# Nanobody replacements against a Thermotoga maritima sensor protein

The target is a sensor protein from Thermotoga maritima, possibly a single domain of it.

Target sequence: METAIITLSKDGRITEWNKKAEQLFGLKKENVLGRRLKDLPDFEEIGSVAESVFENKEPVFLNFYKFGERYFNIRFSPFRNAKTQLLEGVIITIDD

Starting nanobody, numbered sequentially along the chain: EVQLQESGGGLVQAGGSLRLSCAASGSVSSISAYGWYRQAPGKQREVVAVILNNGFRLYVDSVKGRFTISRDNAKNTVYLQMNSLKPEDTAVYYCNVQIGASPDDQEWGKGTLVTVSS

This is the structural model for those sequences.
């Protein structure tokens, strides 16, 4: 799949960072896991949207979001624990 | 289904201000977010500002401090107040609404032209 996937915990900390995310942003998974997404360079806005989506509990799309010289379509989706049904975090998918 | 009508575009000198409006009609109770996008001549369309139902506002860096997105729920209308306009802000501005969880669950206005002269 050619989609970058970032998953955040309920406090906005990175729990998944797939291979495509490493390729697109030049950051290795082991160097970002556990860090708050909005505290990474150039991710303050994306991280803030994700934290708001967790609070609002509704998915959000950013169409044609400019990041450096490239444009992305970004989806923010809250997700729940399958067993407890409690909100667990936010999945961010990024397509070029 | 939702229909969108933008207004408020025009010609303005650098440093000036404009207020864009986008009135939504139809199934407006389904709207979860409003957005303003722009497309300058020869460039890719880009997001400018988004407002979520809970009031959270996103701005791209190039407009922070100069543009304000707001909404009037009674009129189902979203606004973009554009201050300190620059020639680089010249573009067609499009209203966007999000209705559901799919990219296909969005609606776009026809656009309103903003021209900023030096």
């Amino acid at each position: 799949m050619e989609t970058a996937i970032i998953t955040l915990s309920k406090d906005g900390r990175i729990t998944e960072w797939n291979k495509k995310a490493e390729q697109l942003f030049g950051l290795k998974k082991e160097n970002v896991l556990g860090r708050r997404l909005k505290d990474l360079p150039d991710f303050e806005e994306i991280g803030s949207v994700a934290e708001s989506v967790f609070e609002n509990k509704e998915p959000v799309f950013l169409n044609f979001y400019k990041f450096g010289e490239r444009y992305f379509n970004i989806r923010f989706s809250p997700f729940r624990n399958a067993k407890t049904q409690l909100l667990e975090g936010v999945i961010i998918t990024i397509d070029d | 289904e939702v229909q969108l009508q933008e207004s408020g575009g025009g010609l303005v000198q650098a440093g000036g201000s404009l207020r864009l409006s986008c009135a939504a009609s139809g199934s407006v109770s389904s709207i979860s977010a409003y957005g303003w996008y722009r497309q300058a001549p020869g460039k890719q369309r880009e997001v400018v500002a988004v407002i979520l139902n809970n009031g959270f506002r996103l701005y791209v860096d190039s407009v922070k401090g100069r543009f304000t997105i707001s909404r009037d729920n009674a009129k189902n209308t979203v606004y973009l107040q554009m201050n300190s306009l620059k020639p680089e802000d010249t573009a067609v501005y499009y209203c966007n609404v999000q209705i559901g969880a799919s990219p296909d669950d969005q609606e776009w206005g026809k656009g309103t032209l903003v021209t900023v002269s030096s």

All structures and binding effects described here are computed predictions, not measurements.

## Step 1: N54Q + L58K

With N54Q + L58K, both in CDR2, predicted affinity falls sharply. In the starting design, binder N54 rests against target N56 and binder L58 against target V49. The variant cannot be placed reliably on the target, so its contacts are unknown. Putting a charge beside a valine is a plausible cost, but this step cannot separate the replacements. The starting design remains the parent.

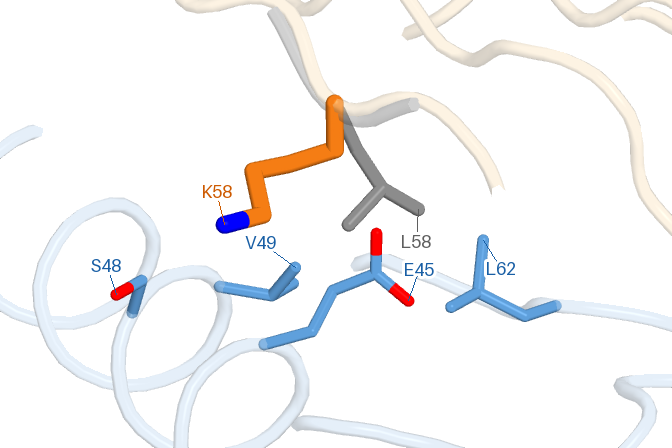
Binder L58K near target E45, S48, V49 and L62, with the old side chain in gray, the new one in orange and target residues in blue. Throughout, dashed lines are the polar contacts of just the one model drawn; only those that persist from model to model count as bonds in the text.

## Step 2: F56L + P103G

Combining F56L in CDR2 with P103G in CDR3 is predicted to be harmful, and the pair is dropped. The binder's F56 ring spans S48, V49 and S52 on a target helix, whereas leucine reaches only S52. Binder P103 lies against target F61, which glycine merely grazes. The hydrogen bond from binder Y37 to the target N63 side chain also goes. Both replacements give up nonpolar surface, so either could be responsible.

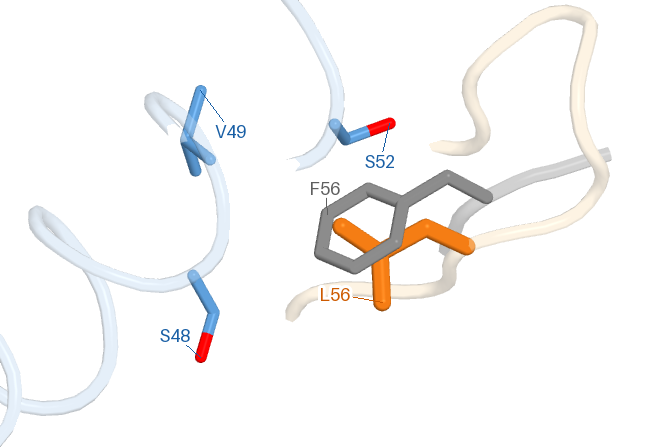
Binder F56L beside target S48, V49 and S52.

## Step 3: Q98L

Predicted affinity falls with Q98L in CDR3, so the parent stays. Binder Q98 both leans on target F61 and hydrogen bonds to its backbone. Leucine keeps the F61 contact and adds target V60, but its side chain cannot form hydrogen bonds. The extra nonpolar contact apparently does not pay for depriving the target strand of a polar partner.

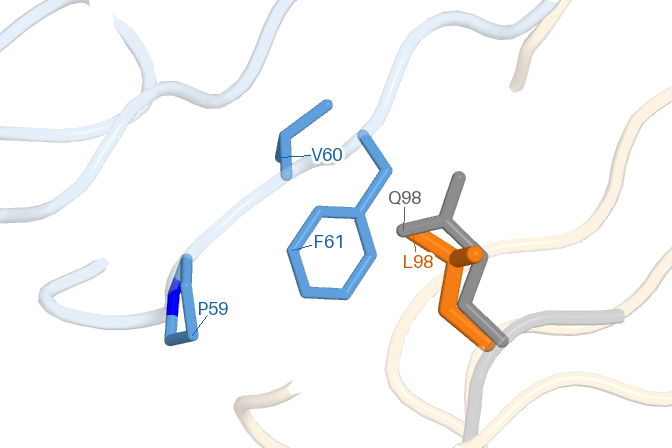
Binder Q98L with target P59, V60 and F61.

## Step 4: N96F

N96F, at the base of CDR3, is predicted to be damaging and is not kept. Binder N96 only brushes target N63, and phenylalanine finds no lasting partner. Other CDR3 contacts appear, but hydrogen bonds are lost between binder Y37 and target N63 and between the binder A101 backbone and target R75. The bulky ring may act indirectly, by displacing its neighbours.

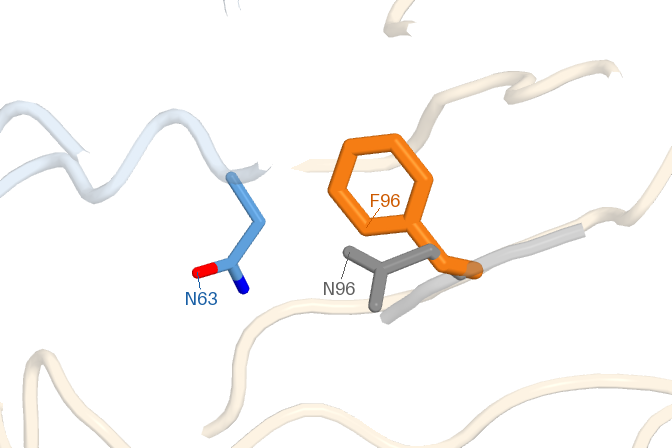
Binder N96F near target N63.

## Step 5: V50L

With V50L in CDR2, predicted affinity rises, and this variant becomes the parent. Binder V50 sits against target L62, while the leucine only skims target V60 and F61, so its own contacts do not explain the gain. Elsewhere, binder V47 picks up target L62 and binder Q106 picks up target F61, although binder Q44 leaves target F64. The longer side chain may change how the surfaces settle together.

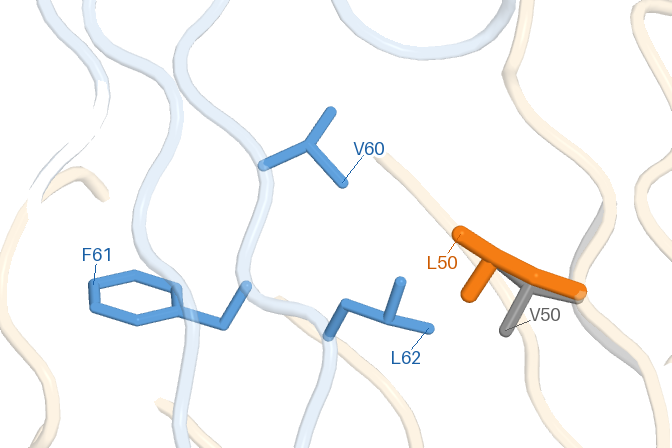
Binder V50L alongside target V60, F61 and L62.

## Step 6: L58N + A101R

The pair L58N + A101R, in CDR2 and CDR3, is predicted to be severely damaging and is discarded. In the parent, binder L58 fits against target E45, V49 and L62, of which asparagine keeps only V49. Binder R101 trades a backbone hydrogen bond to target R75 for a salt bridge with target E58 and contact with P59. The backbone hydrogen bond between binder V47 and target F64 also disappears. The new charge pair seems unable to offset these losses.

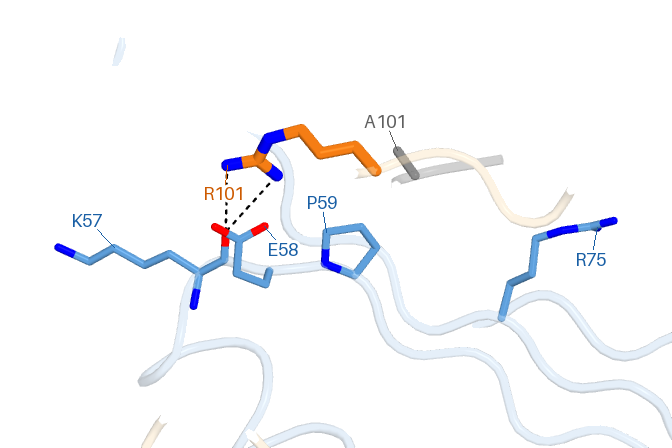
Binder A101R among target K57, E58, P59 and R75.

## Step 7: L52F + N54L

Predicted affinity falls steeply when CDR2 takes L52F + N54L, and the parent stands. Binder L52 normally meets target V60, while binder N54 hydrogen bonds to target S52 and touches target N56. The variant has no dependable modelled arrangement. Crowding by the ring and loss of the amide's hydrogen bond are both possible causes.

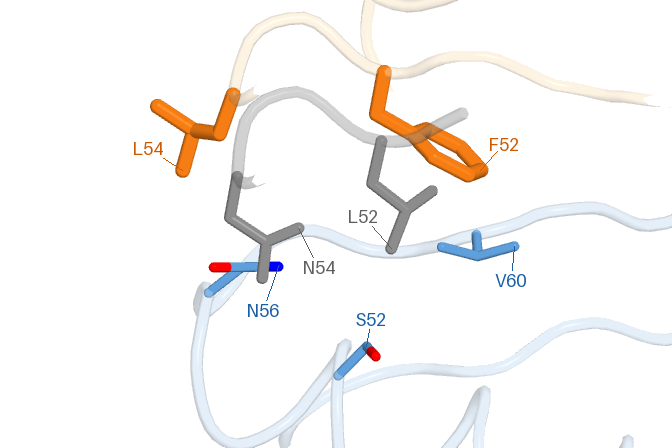
Binder L52F + N54L with target S52, N56 and V60.

## Step 8: N54T

On its own, N54T in CDR2 is predicted to be harmful, so asparagine stays. Threonine still touches target N56 but loses the hydrogen bond to target S52, and binder L58 comes away from target E45 and V49. Being polar is apparently not enough here: the amide's reach and geometry may help hold CDR2 along the helix.

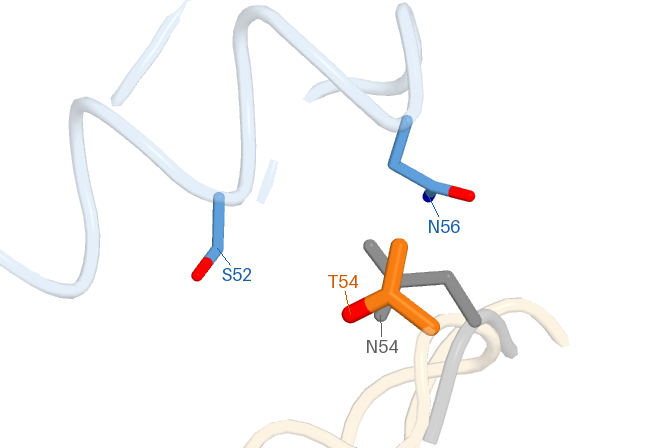
Binder N54T next to target S52 and N56.

## Step 9: F56N + L58S

F56N + L58S in CDR2 is predicted to be very harmful and is rejected. Between them, the parent's F56 and L58 cover target E45, S48, V49, S52 and L62. With small polar residues at both positions, no trustworthy complex emerges. The likely reason is the loss of the hydrophobic cover over the helix around target V49.

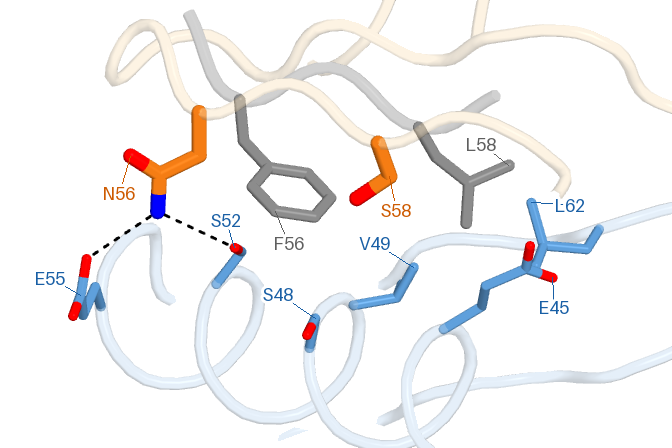
Binder F56N + L58S facing target E45, S48, V49, S52, E55 and L62.

## Step 10: A101S

A101S in CDR3 is predicted to be harmless, but it brings no gain and is not adopted. Binder A101 hydrogen bonds to target R75 through its backbone, while the serine instead lies against target P59. One small residue replaces another, and the exchange of contacts seems roughly even.

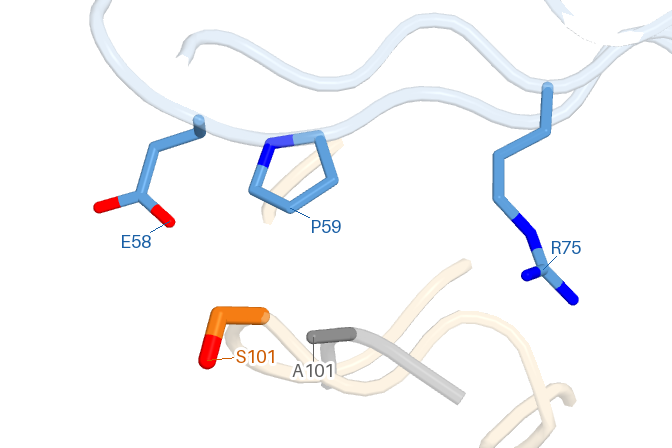
Binder A101S near target E58, P59 and R75.

## Step 11: G100L

Making the CDR3 replacement G100L causes predicted affinity to fall, so glycine is retained. Binder G100 has only a glancing contact with target F61. Leucine reaches target E58, but binder P103 leaves target F61, and hydrogen bonds from binder A101 to target R75 and binder Y37 to target N63 vanish. Glycine may permit a loop shape that leucine cannot easily adopt.

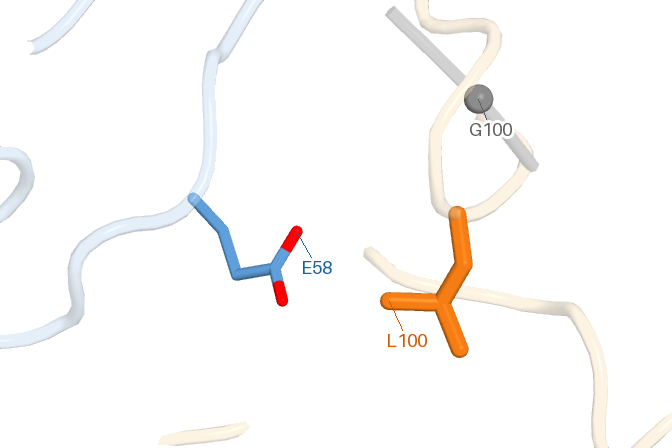
Binder G100L beside target E58.

## Step 12: A33Q + Y59H

Together, A33Q in CDR1 and Y59H in CDR2 are predicted to be advantageous, and both join V50L in the parent. Binder A33 has no stable partner, whereas glutamine reaches target F61 and hydrogen bonds to its backbone. Binder position 59 only grazes target E45 with either side chain.

Hydrogen bonds also form from binder N54 to the target S52 backbone and from the binder D61 backbone to target E45, while binder Y37 lets go of target N63. An amide suits an exposed strand backbone, which makes Q33 an attractive explanation, but the credit belongs to the pair.

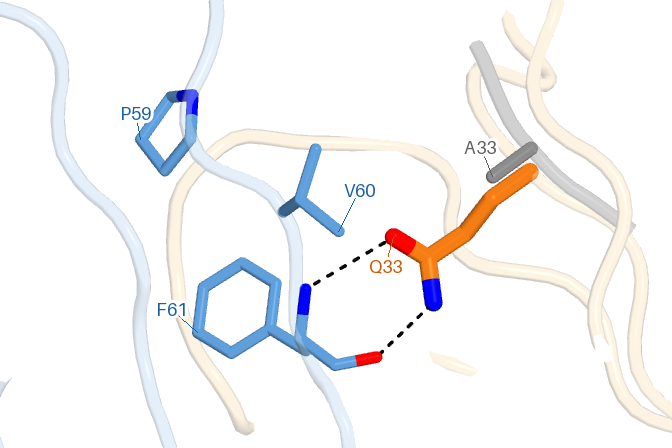
Binder A33Q with target P59, V60 and F61.

## Step 13: L58K

Predicted affinity falls sharply with L58K alone, and the parent keeps its leucine. This CDR2 residue contacts target E45, V49 and L62, but lysine holds only V49 and makes no salt bridge with E45. Binder F56 also loses target S48 and V49, and binder N54 loses its bond to the target S52 backbone, despite some gains elsewhere. Leucine probably seats this whole stretch of CDR2, and L58K could well account for much of the loss in step 1.

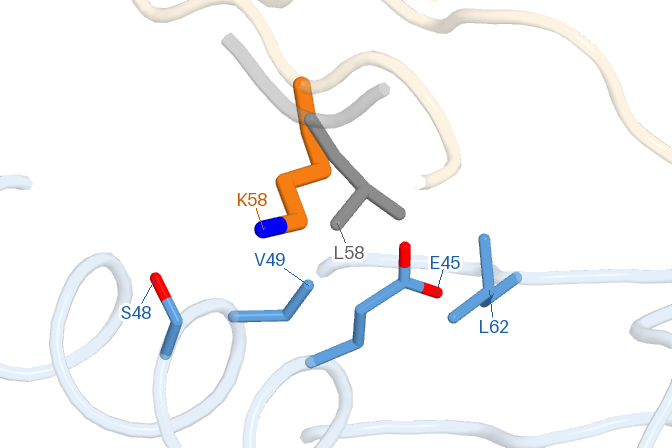
Binder L58K opposite target E45, S48, V49 and L62.

## Step 14: S102R

S102R in CDR3 leaves predicted affinity about level, and the parent is unchanged. Serine and arginine alike make only marginal contact with target F61. The side chain probably has room in the solvent, where extra length and charge matter little.

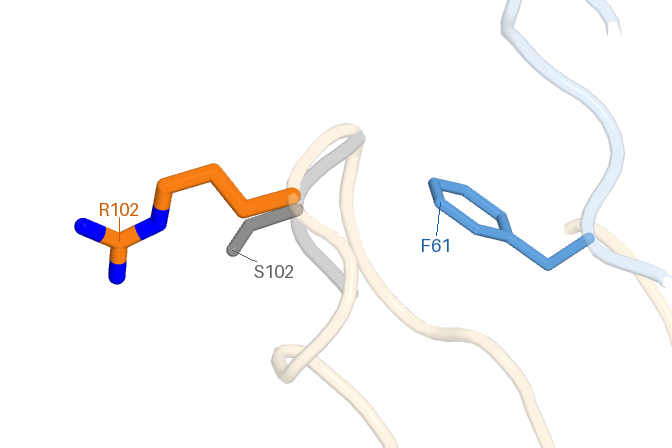
Binder S102R near target F61.

## Step 15: Q33A + Q98N

Reverting CDR1 with Q33A while making Q98N in CDR3 is predicted to be tolerated, with no advantage, so neither is carried forward. Binder A33 gives up the contact with target F61 and the hydrogen bond to its backbone. Binder N98 now makes such a bond, where the parent's Q98 only touches F61. Binder Y37 also regains its bonds to target N63. This looks like compensation, suggesting that either loop can supply the strand's polar partner.

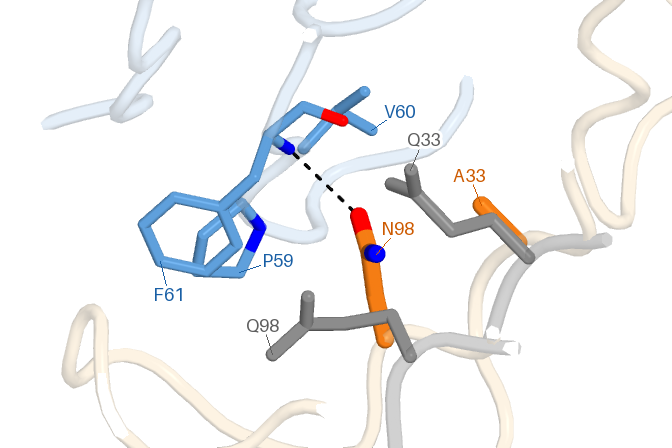
Binder Q33A + Q98N around target P59, V60 and F61.

## Step 16: Q106E

Predicted affinity hardly moves with Q106E in CDR3, which is left out. The parent's Q106 is only loosely in touch with target N63, and glutamate has no persistent contact. There seems to be little to lose here, and the new charge finds no partner on the target.

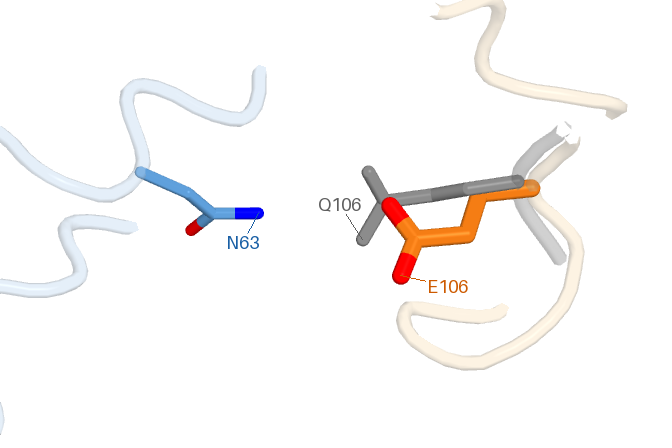
Binder Q106E near target N63.

## Step 17: P103R

The CDR3 replacement P103R is predicted to be harmless but no improvement, so proline stays. Like proline, arginine lies against target F61. It also touches target N73, hydrogen bonds to target N63 and forms a salt bridge with target D95. The richer contacts do not explain the flat result, though the cost of desolvating and ordering a long charged side chain may cancel them.

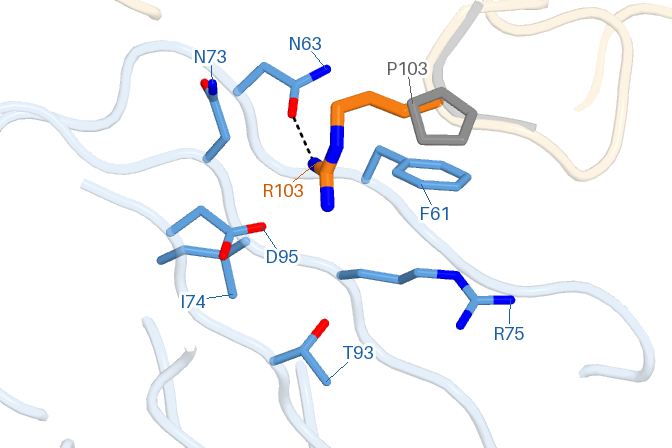
Binder P103R among target F61, N63, N73, R75 and D95.

## Step 18: Q33L + L58Q

With Q33L in CDR1 and L58Q in CDR2, predicted affinity falls a long way, and both are discarded. The variant's position on the target is too uncertain to read contacts from. Leucine cannot reproduce the hydrogen bond from binder Q33 to the target F61 backbone, and glutamine puts a polar group where binder L58 meets target V49 and L62. Either could contribute, though the result matches the other losses of L58.

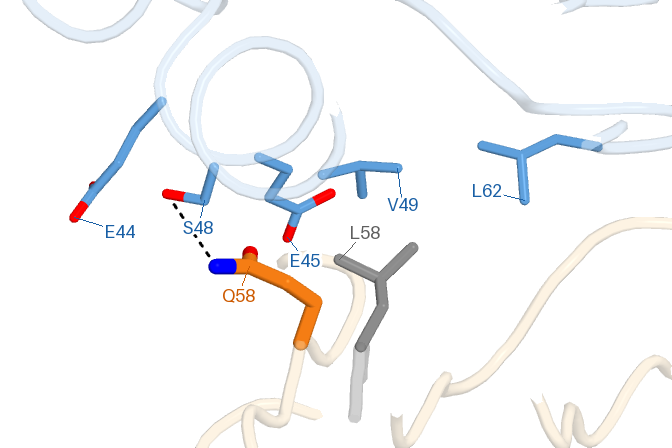
Binder L58Q with target E44, E45, S48, V49 and L62.

## Step 19: A101R

By itself, A101R in CDR3 is predicted to be tolerated without benefit, and the parent remains. Both alanine and arginine touch target P59. The variant gains a backbone hydrogen bond to target R75, while binder N54 loses its bond to the target S52 backbone. This points to L58N as the main problem in step 6, although the parents differ.

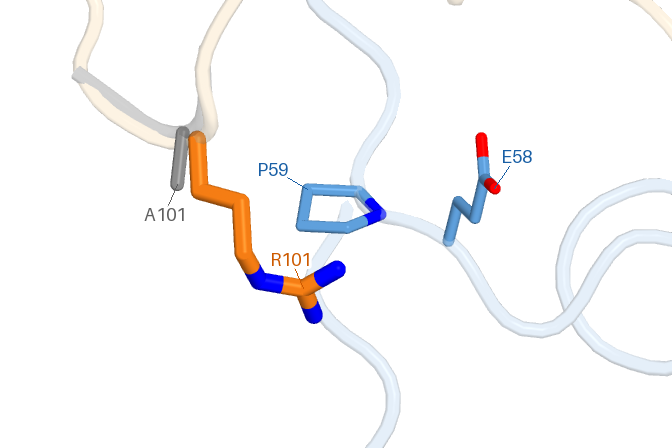
Binder A101R beside target E58 and P59.

## What the predictions favor for this target

The best design carries A33Q + V50L + Y59H. Its predicted affinity is far above that of the starting nanobody, and its interface is modelled with confidence.

Final sequence: EVQLQESGGGLVQAGGSLRLSCAASGSVSSISQYGWYRQAPGKQREVVALILNNGFRLHVDSVKGRFTISRDNAKNTVYLQMNSLKPEDTAVYYCNVQIGASPDDQEWGKGTLVTVSS

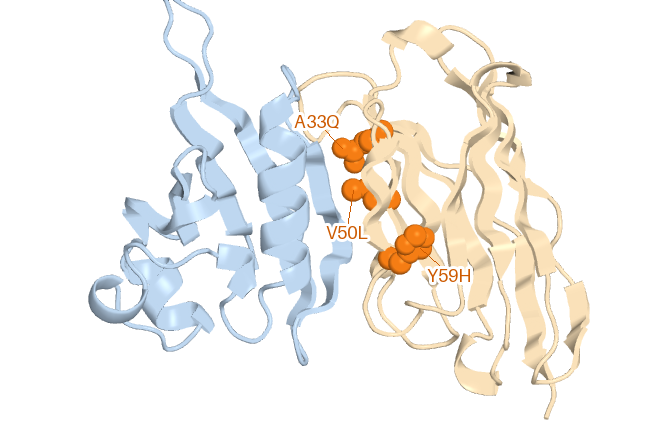
The whole final complex, with the target in pale blue, the binder in pale orange and the side chains from A33Q + V50L + Y59H as orange spheres.

Above all, the predictions favor a hydrophobic CDR2 face against the target helix and adjoining strand. Binder L58 covers target E45, V49 and L62, and every variant with a polar or charged residue there fares far worse, although only lysine is tested alone. Beside it, the best design keeps aromatic F56 on the helix and sets leucines 50 and 52 against target L62 and V60. Binder position 54 favors asparagine, which hydrogen bonds to target S52 and N56.

Along the target strand, the predictions favor an amide at binder position 33 or 98 that can reach the backbone of target F61. The framework completes the interface, though it is never varied here: binder V47 pairs backbone to backbone with target F64, binder Y37, R45 and W108 surround that residue, and binder Q44 and E46 meet target Y71.

The predictions argue against making the hydrophobic CDR2 face smaller or more polar, swapping hydrogen-bonding amides for leucine, and adding hydrophobic bulk at binder N96 or G100. Binder positions 101, 102, 103 and 106 accept the charged residues tried, but even a new salt bridge there brings no rise in predicted affinity.